# Mutating a minibinder against a HotDog domain protein

The target is a bacterial HotDog ACOT-type domain-containing protein.

Target sequence: MRELVLPNDTNSHGNVLGGKVLHLMDLACAMVAMRHCRRPVVTAAMDNVEFLAPIPGGHFMILKAMVNHTGHSSMEIGVRVEGEDPRTGDITHTSSAYLTFVALDDLKNPVEVPELTPTSEIEKRRFQEASERAQARKKHRQD

Starting binder sequence: MKKYKSSEIVIVLAVEDDGDDGSPILVPVGVFLDDEDEPLSEEEYEEIEEEILAKVEELLEENQ

Backbone model:
């Protein structure tokens, strides 16, 4: 069971979409991480989780996940969740998070991942900001 | 070692009003991959899409 630090986020509608959204964000990020490194991964950290709005019935939920930063054996994936009203095309940013994964070898030890090379100015900014988040975590979850 | 650009996975779900007391349900619609470093064949793309969709469906069944 993953550790959810957010309390019940039930709003005026009486549903708990926050928990399902968090699970989907973790899944999307894990898929991105595994495709990058071609190894099993474990979730090591979760930062800046925001739940800004529910998505109404009749709308689409869109999760977008991509690698922001790689360390030696770690990868930070950013994920953004949007709601889209199919009648108007209006998009609302509803949730986001940054998840850090560590790649594992067959003995469950951390293993080196392919290096990410940011090329656009946006990618370079995401890379730098992710590096700062990693340094701020400091002590890591070690063991 | 091969250098990699960031690739993106997009997952789309429909939010439906099930009518069972207004609890919304999530229905997977599709998965989209944007991978510029190694273009996938149509067959490879479909296999990965199906794999990801299957995992999404398993998650929703366990948590619905």
């Amino acid at each position: 069971m993953r550790e959810l630090v957010l309390p019940n986020d039930t709003n005026s509608h009486g549903n708990v979409l926050g928990g399902k959204v968090l699970h989907l964000m973790d899944l999307a990020c894990a898929m991105v991480a595994m495709r990058h490194c071609r190894r099993p991964v474990v979730t090591a950290a979760m930062d800046n989780v925001e739940f800004l709005a529910p998505i109404p019935g009749g709308h689409f939920m869109i999760l977008k996940a991509m690698v922001n930063h790689t360390g030696h054996s770690s990868m930070e994936i950013g994920v953004r969740v949007e709601g889209e009203d199919p009648r108007t095309g209006d998009i609302t940013h509803t949730s986001s998070a940054y998840l850090t994964f560590v790649a594992l070898d067959d003995l469950k030890n951390p293993v080196e991942v392919p290096e990410l090379t940011p090329t656009s100015e946006i990618e370079k900014r995401r890379f730098q900001e992710a590096s700062e988040r990693a340094q701020a975590r400091k002590k890591h979850r070690q063991d | 070692m091969k250098k990699y650009k960031s690739s993106e996975i997009v997952i789309v779900l429909a939010v439906e009003d099930d009518g069972d007391d207004g609890s919304p349900i999530l229905v997977p619609v599709g998965v989209f991959l944007d991978d510029e470093d190694e273009p996938l064949s149509e067959e490879e793309y479909e296999e990965i899409e199906e794999e990801i969709l299957a995992k999404v469906e398993e998650l929703l069944e366990e948590n619905q």

All structures and outcomes here are computational predictions of the binding interface, not measurements.

## 1. D35Q + K55W

In the starting binder, our current lead, Asp35 forms a salt bridge with target Arg35, and Lys55 lies against target Leu27 and Met31. The predicted affinity of D35Q + K55W shows a decline from the lead.

Gln35 makes no lasting contact, and Trp55 keeps only target Met31. Either the lost charge pair or the reduced packing could be responsible.

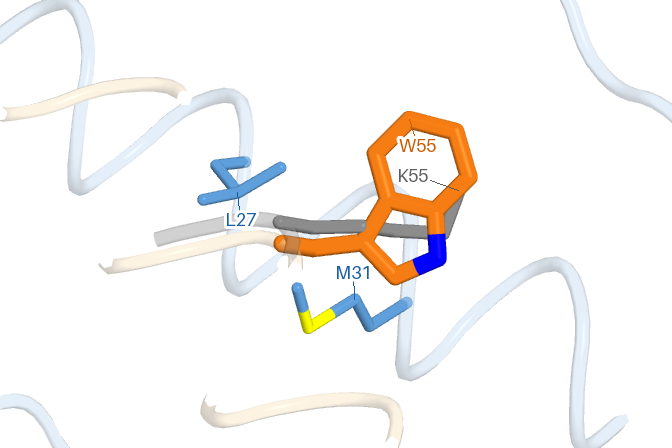
K55W beside target Leu27 and Met31, with the old side chain gray, the new one orange and target residues blue. Here and below, any dashes link polar atoms that lie close in one sampled model; the description keeps to bonds found in a majority of the models.

## 2. I11F + L26W

Binder Ile11 touches target Ala28 and pairs backbones with Leu63, while binder Leu26 meets target Lys20 and Met61. If tested, I11F + L26W is expected to come out far behind the current lead.

The binder cannot be placed reliably, so its new contacts are unknown. One or both rings may be too bulky for sites that hold aliphatic side chains.

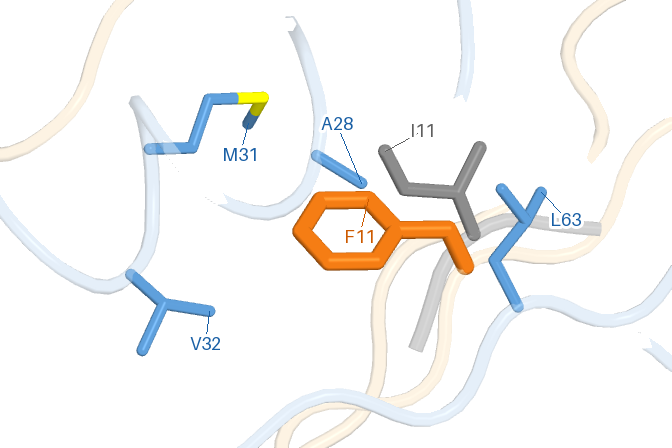
I11F with target Ala28, Met31, Val32 and Leu63.

## 3. V15Y + Q64W

Binder Val15 nestles against target Ile55 through His59, and the binder's terminal Gln64 touches target Lys20. Swapping in V15Y + Q64W is predicted to leave a much weaker binder.

No dependable complex emerges. Tyrosine might crowd the backbone hydrogen bonds to target Gly58 and His59.

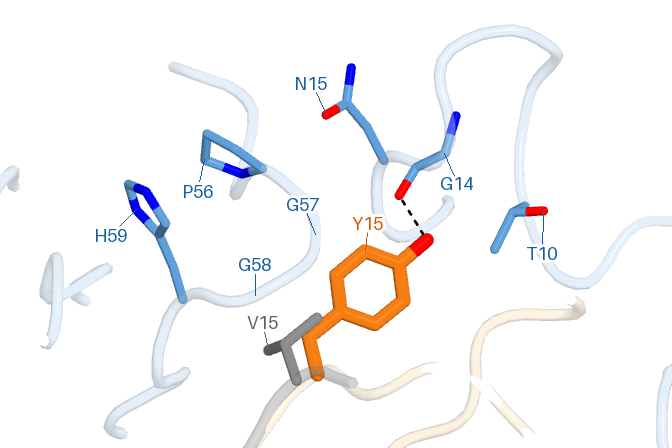
V15Y with target Pro56, Gly57, Gly58 and His59.

## 4. I9T + V56K

Ile9, on the binder's first strand, contacts target Met31, Val32 and Arg35; Val56, on its helix, contacts target Leu27. Introduced together, I9T + V56K is a large setback for predicted binding.

The binding arrangement becomes uncertain. Both mutations put polar groups against hydrophobic surface, where shedding water is probably costly.

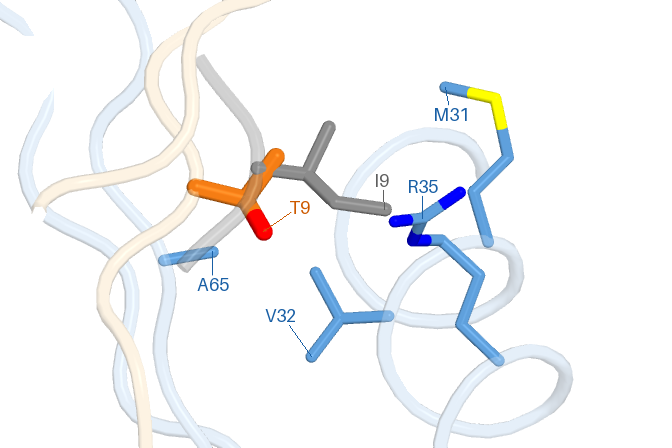
I9T with target Met31, Val32, Arg35 and Ala65.

## 5. Y4H + Q64W

Binder Tyr4 rests against target His36 and Pro114, and binder Gln64 against target Lys20. Computed affinity for Y4H + Q64W shows no real departure from the current lead, which stays.

His4 touches only target Thr117, while Trp64 spreads over target Pro7, Gly19 and Lys20, so losses and gains may cancel. Tolerance of Q64W here points to V15Y as the likelier problem in design 3.

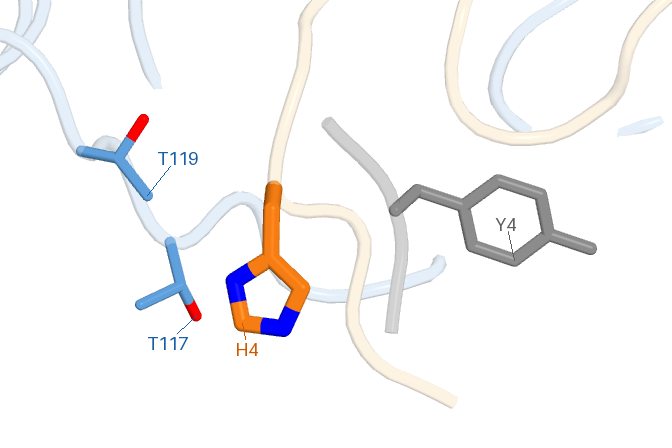
Y4H near target Thr117 and Thr119, with the old binder laid onto the new pose.

## 6. I11S + P24F

Binder Ile11 contacts target Ala28 and Leu63; Pro24, on the binder's second strand, contacts target Leu17. Predictions say I11S + P24F should fall far behind the current lead.

There is no trustworthy structure to inspect. Serine plausibly leaves a hydrophobic site underfilled, though replacing the rigid proline could also matter.

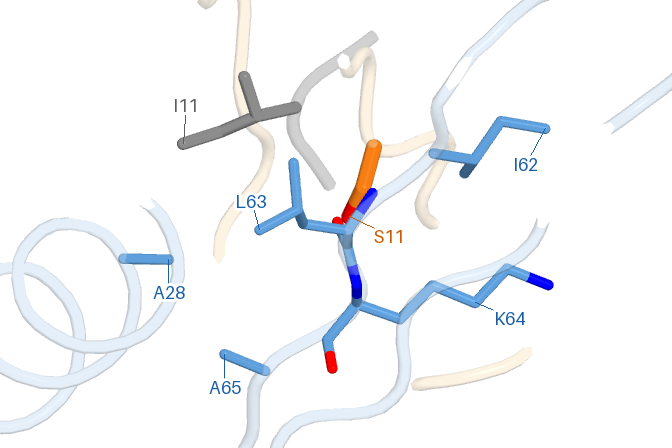
I11S laid onto the earlier design's pose, near target Ala28 and Leu63.

## 7. I9L + D17E

Binder Ile9 meets target Met31, Val32 and Arg35, whereas binder Asp17 only grazes target Gly57. Swapping in I9L + D17E is expected to leave an about equally good binder, and neither mutation is kept.

Leu9 now meets target Ala28 and Val32 and retains the backbone bond to Ala65; Glu17 stays peripheral. Conserved chemistry probably explains the tolerance.

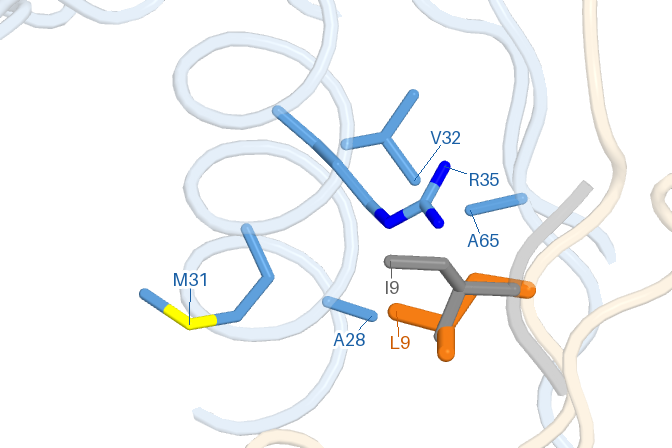
I9L with target Ala28, Met31, Val32 and Ala65.

## 8. K3Y + V12F

Binder Lys3 brushes target Glu115 and Thr117, and binder Val12 sits against target Phe60 and Ile62. In this binder, K3Y + V12F is a predicted setback.

Tyr3 contacts target Thr117, but binder Tyr4 loses its backbone bond to that residue, and Phe12 keeps only target Ile62. The larger side chains may disturb the local fit.

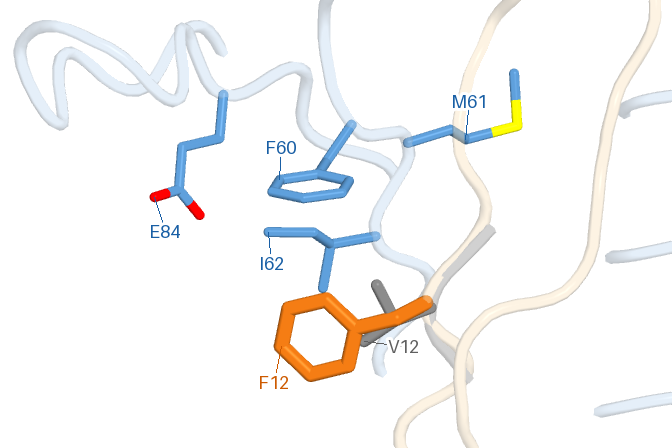
V12F with target Phe60 and Ile62.

## 9. E8L + I52F

Binder Glu8 touches target Met66, and Ile52 on the binder helix touches target Met31. Modelled affinity for E8L + I52F drops steeply from the current lead.

Leu8 adds target Lys64 and Phe52 adds target Leu27. However, binder Ile9 loses target Met31 and Arg35, and binder Leu13 loses target Leu24. The ring may wedge the target helix away from the binder strand.

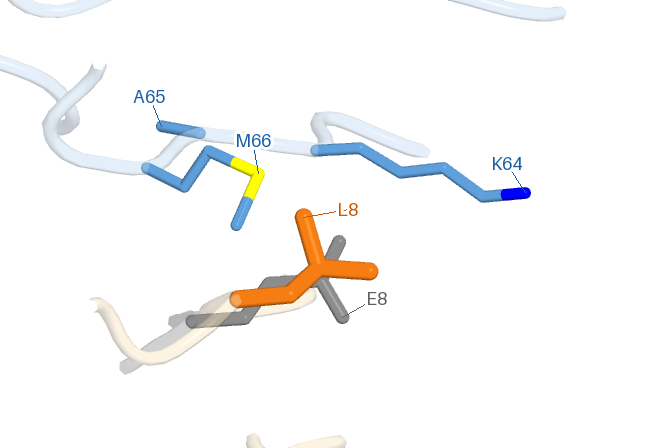
E8L with target Lys64, Ala65 and Met66.

## 10. V10D + L33D

Binder Val10 lies against target Lys64, and binder Leu33 skims target Arg35. If tested, V10D + L33D is expected to trail the current lead by a wide margin.

Despite the positive charges nearby, no convincing complex forms. Aspartate suits β-strands poorly and may destabilize the binder's sheet.

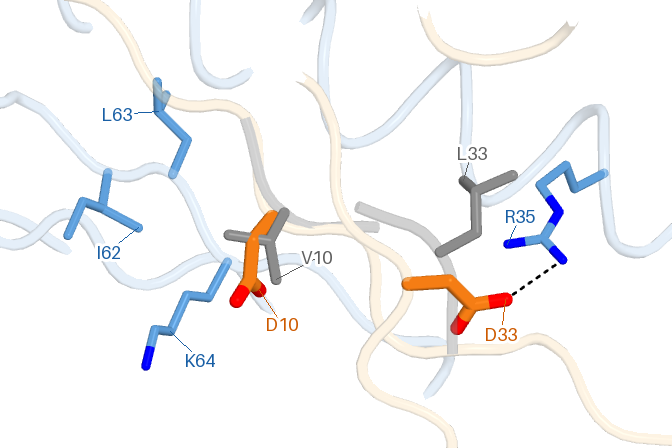
V10D + L33D with target Arg35 and Lys64.

## 11. S7T + Q64I

Binder Ser7 lightly contacts target Val32 and Ala65 through Val67; binder Gln64 meets target Lys20. Swapping in S7T + Q64I leaves predicted binding about equal, so the lead stands.

Thr7 reaches target Arg35, while Ile64 has no stable partner. These changes, with mixed shifts elsewhere, appear to balance.

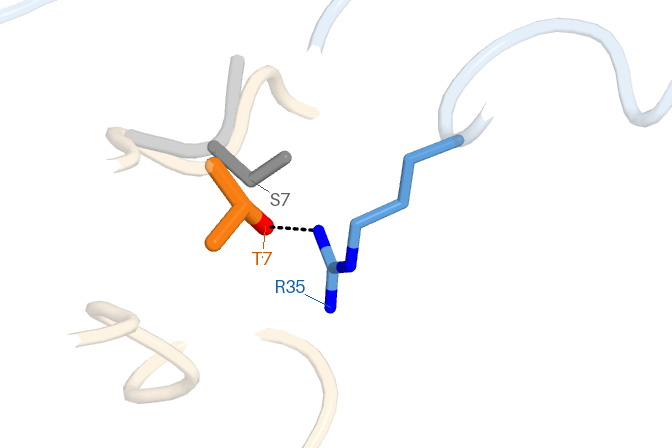
S7T with target Arg35.

## 12. Y4R + E36K

In the binder's loops, Tyr4 touches target His36 and Pro114, and Glu36 has no consistent partner. Y4R + E36K is a predicted improvement for binding and becomes the current lead.

Arg4 preserves those contacts and the backbone pairing with target Glu115 and Thr117, adding hydrogen bonds to the backbone of target Arg35 and His36. Lys36 forms a salt bridge with target Glu123, and binder Lys2 and Lys5 also engage. Together these gains seem to outweigh Arg4's closeness to the like-charged target Arg38.

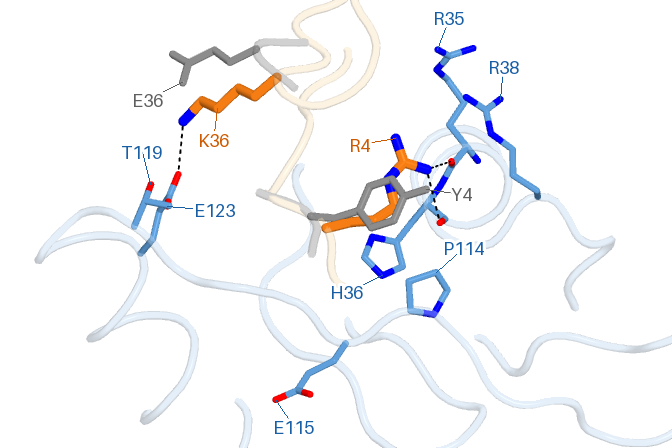
Y4R + E36K with target Arg35, His36, Arg38 and Glu123.

## 13. S6N + I9L

Binder Ser6 hydrogen-bonds to the backbone of target Val67, and binder Ile9 contacts target Met31 and Val32. Predicted affinity for S6N + I9L is essentially that of the current lead, which stays.

Asn6 trades the bond for contact with target Leu116 and Glu123, while Leu9 adds target Ala28. The exchange looks roughly even.

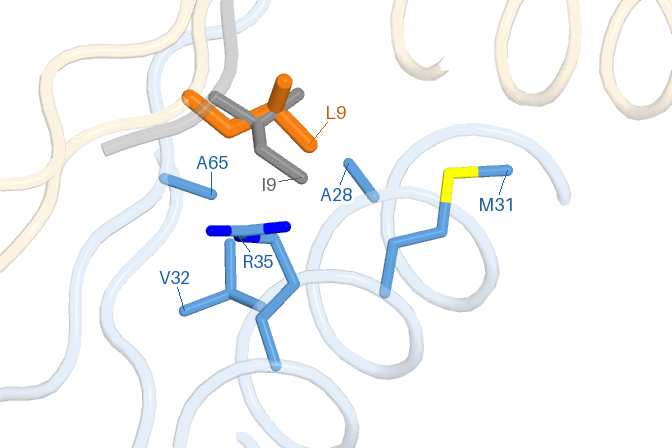
I9L with target Ala28, Met31 and Val32.

## 14. K2L + I11E

Binder Lys2 touches target Pro114 and pairs backbones with Glu115; binder Ile11 faces target Ala28 and Leu63. K2L + I11E is predicted to come out far behind the current lead.

The binder's placement is unresolved. Burying glutamate in a nonpolar site is the likely cost, though K2L may contribute.

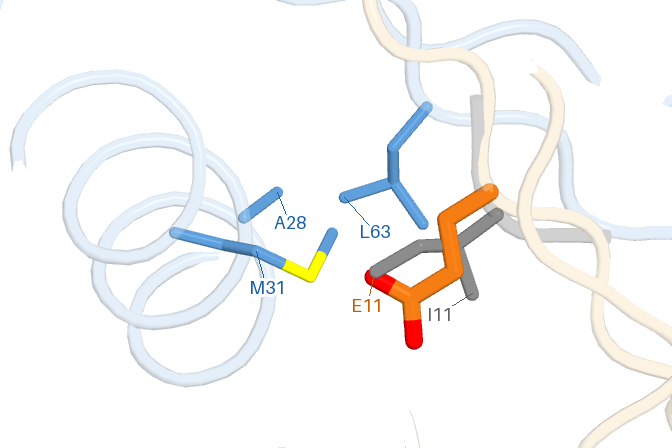
I11E with target Ala28, Met31 and Leu63.

## 15. L26M + L33E

Binder Leu26 contacts target Lys20 and Met61, and binder Leu33 just reaches target Arg35. Swapping in L26M + L33E gives a much weaker binder in the prediction.

Met26 adds target Val16 and Leu24, and Glu33 forms a salt bridge with target Arg35. Meanwhile, binder Glu38 loses its bridge to target Arg38, and binder Ile9 and Val15 lose some packing. These contacts do not readily explain so large a drop.

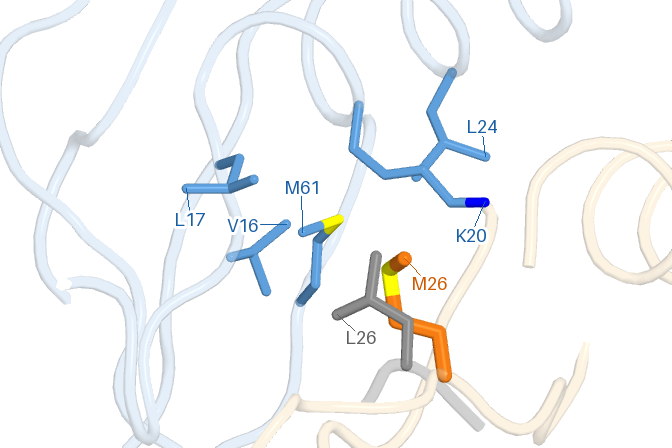
L26M with target Val16, Lys20, Leu24 and Met61.

## 16. K3I + E38Y

Binder Lys3 lies against target Glu115, and binder Glu38 pairs with target Arg38. K3I + E38Y is a neutral change for computed binding and is not kept.

Ile3 makes only glancing contact, while Tyr38 leans on target Arg38, perhaps compensating for the lost salt bridge.

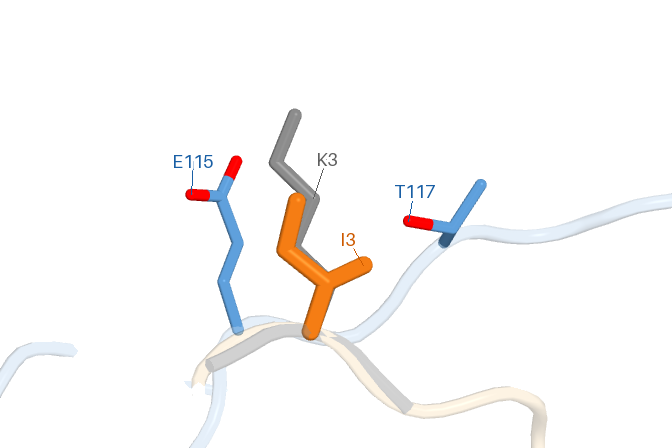
K3I with target Glu115 and Thr117.

## 17. I9M + V29A

Binder Ile9 meets target Met31 and Val32, and binder Val29 grazes target Phe60. Modelled affinity for I9M + V29A is about level with the current lead, which remains.

Met9 reproduces isoleucine's contacts, and Ala29 gives up a marginal one. Position 9 apparently accepts several hydrophobic shapes.

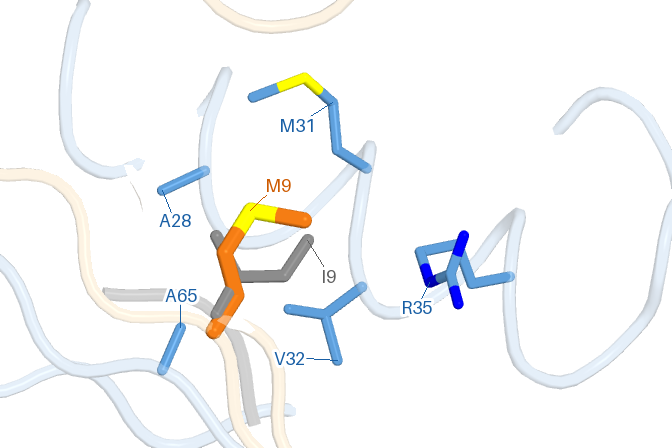
I9M with target Met31, Val32 and Ala65.

## 18. S7I + L40F

Binder Ser7 sits loosely by target Val32 and Ala65 through Val67, and binder Leu40 brushes target Arg35. If tested, S7I + L40F is expected to come out ahead, making it the current lead.

Ile7 lies against target Arg35 and His36 and pairs backbones with Val67, while Phe40 stays peripheral. Strand-favoring isoleucine may extend the shared sheet, offsetting losses such as binder Asp35's salt bridge, although neither mutation is tested alone.

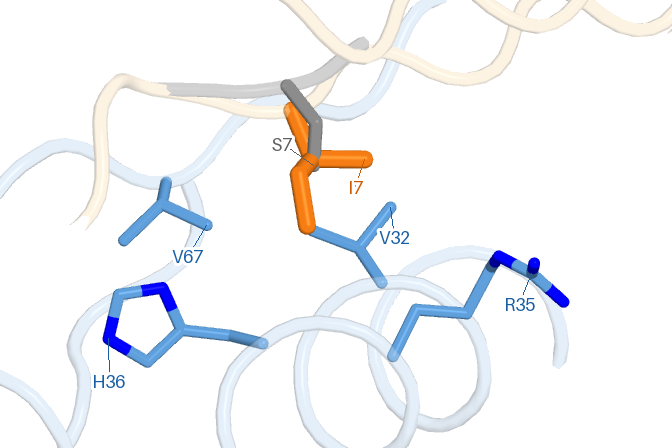
S7I with target Val32, Arg35, His36 and Val67.

## 19. I9L + I52V

Binder Ile9 and Ile52 both touch target Met31, with Ile9 also meeting target Val32. Swapping in I9L + I52V is predicted to weaken binding.

Leu9 adds target Ala28 and Val52 keeps target Met31. Binder Asp35 regains its salt bridge, but binder Lys36 loses its own. Since I9L was tolerated in earlier pairings, the smaller valine is the likelier cause, though the background also differs.

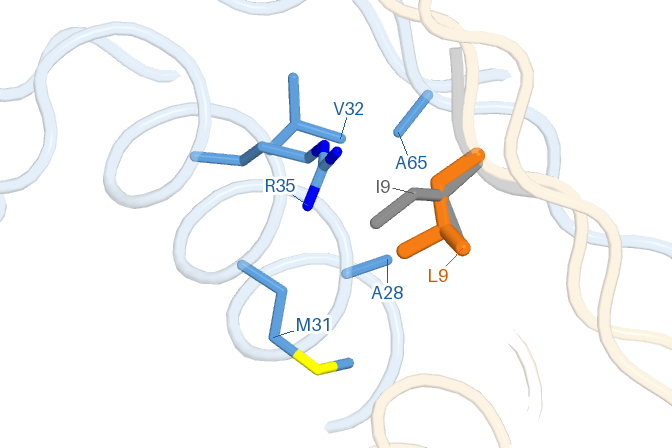
I9L with target Ala28, Met31, Val32 and Arg35.

## What this target wants

Design 18 is best overall. It carries Y4R + S7I + E36K + L40F and is predicted to bind far better than the start.

Final sequence: MKKRKSIEIVIVLAVEDDGDDGSPILVPVGVFLDDKDEPFSEEEYEEIEEEILAKVEELLEENQ

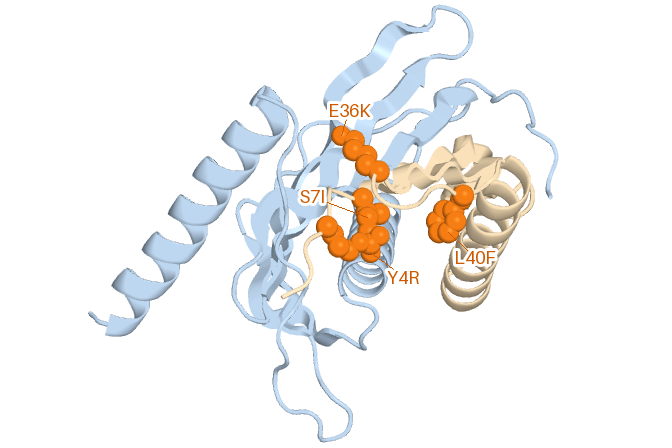
The final complex, with the target pale blue, the binder pale orange and mutated side chains as orange spheres.

The predictions favor a binder strand, residues 7 to 15, that pairs backbones with target Gly58 through Val67 and presents mostly aliphatic side chains. They favor isoleucine at binder positions 7 and 11, valine at 10, 12 and 15, and isoleucine, leucine or methionine at 9. Binder Leu26 and Ile52 support this strand by covering target Met61 and Met31, respectively.

Around that core, the favored pairing is binder Arg4, which hydrogen-bonds to the target backbone, with binder Lys36 opposite target Glu123. Binder positions 38 and 64 appear permissive.

Although mutations come in pairs, the predictions consistently disfavor designs with aromatic rings at binder positions 11, 12, 15, 26, 52 or 55, polar or charged groups at 9 to 11, or acids at 33. Extra contacts are best avoided when they cost the central strand its packing.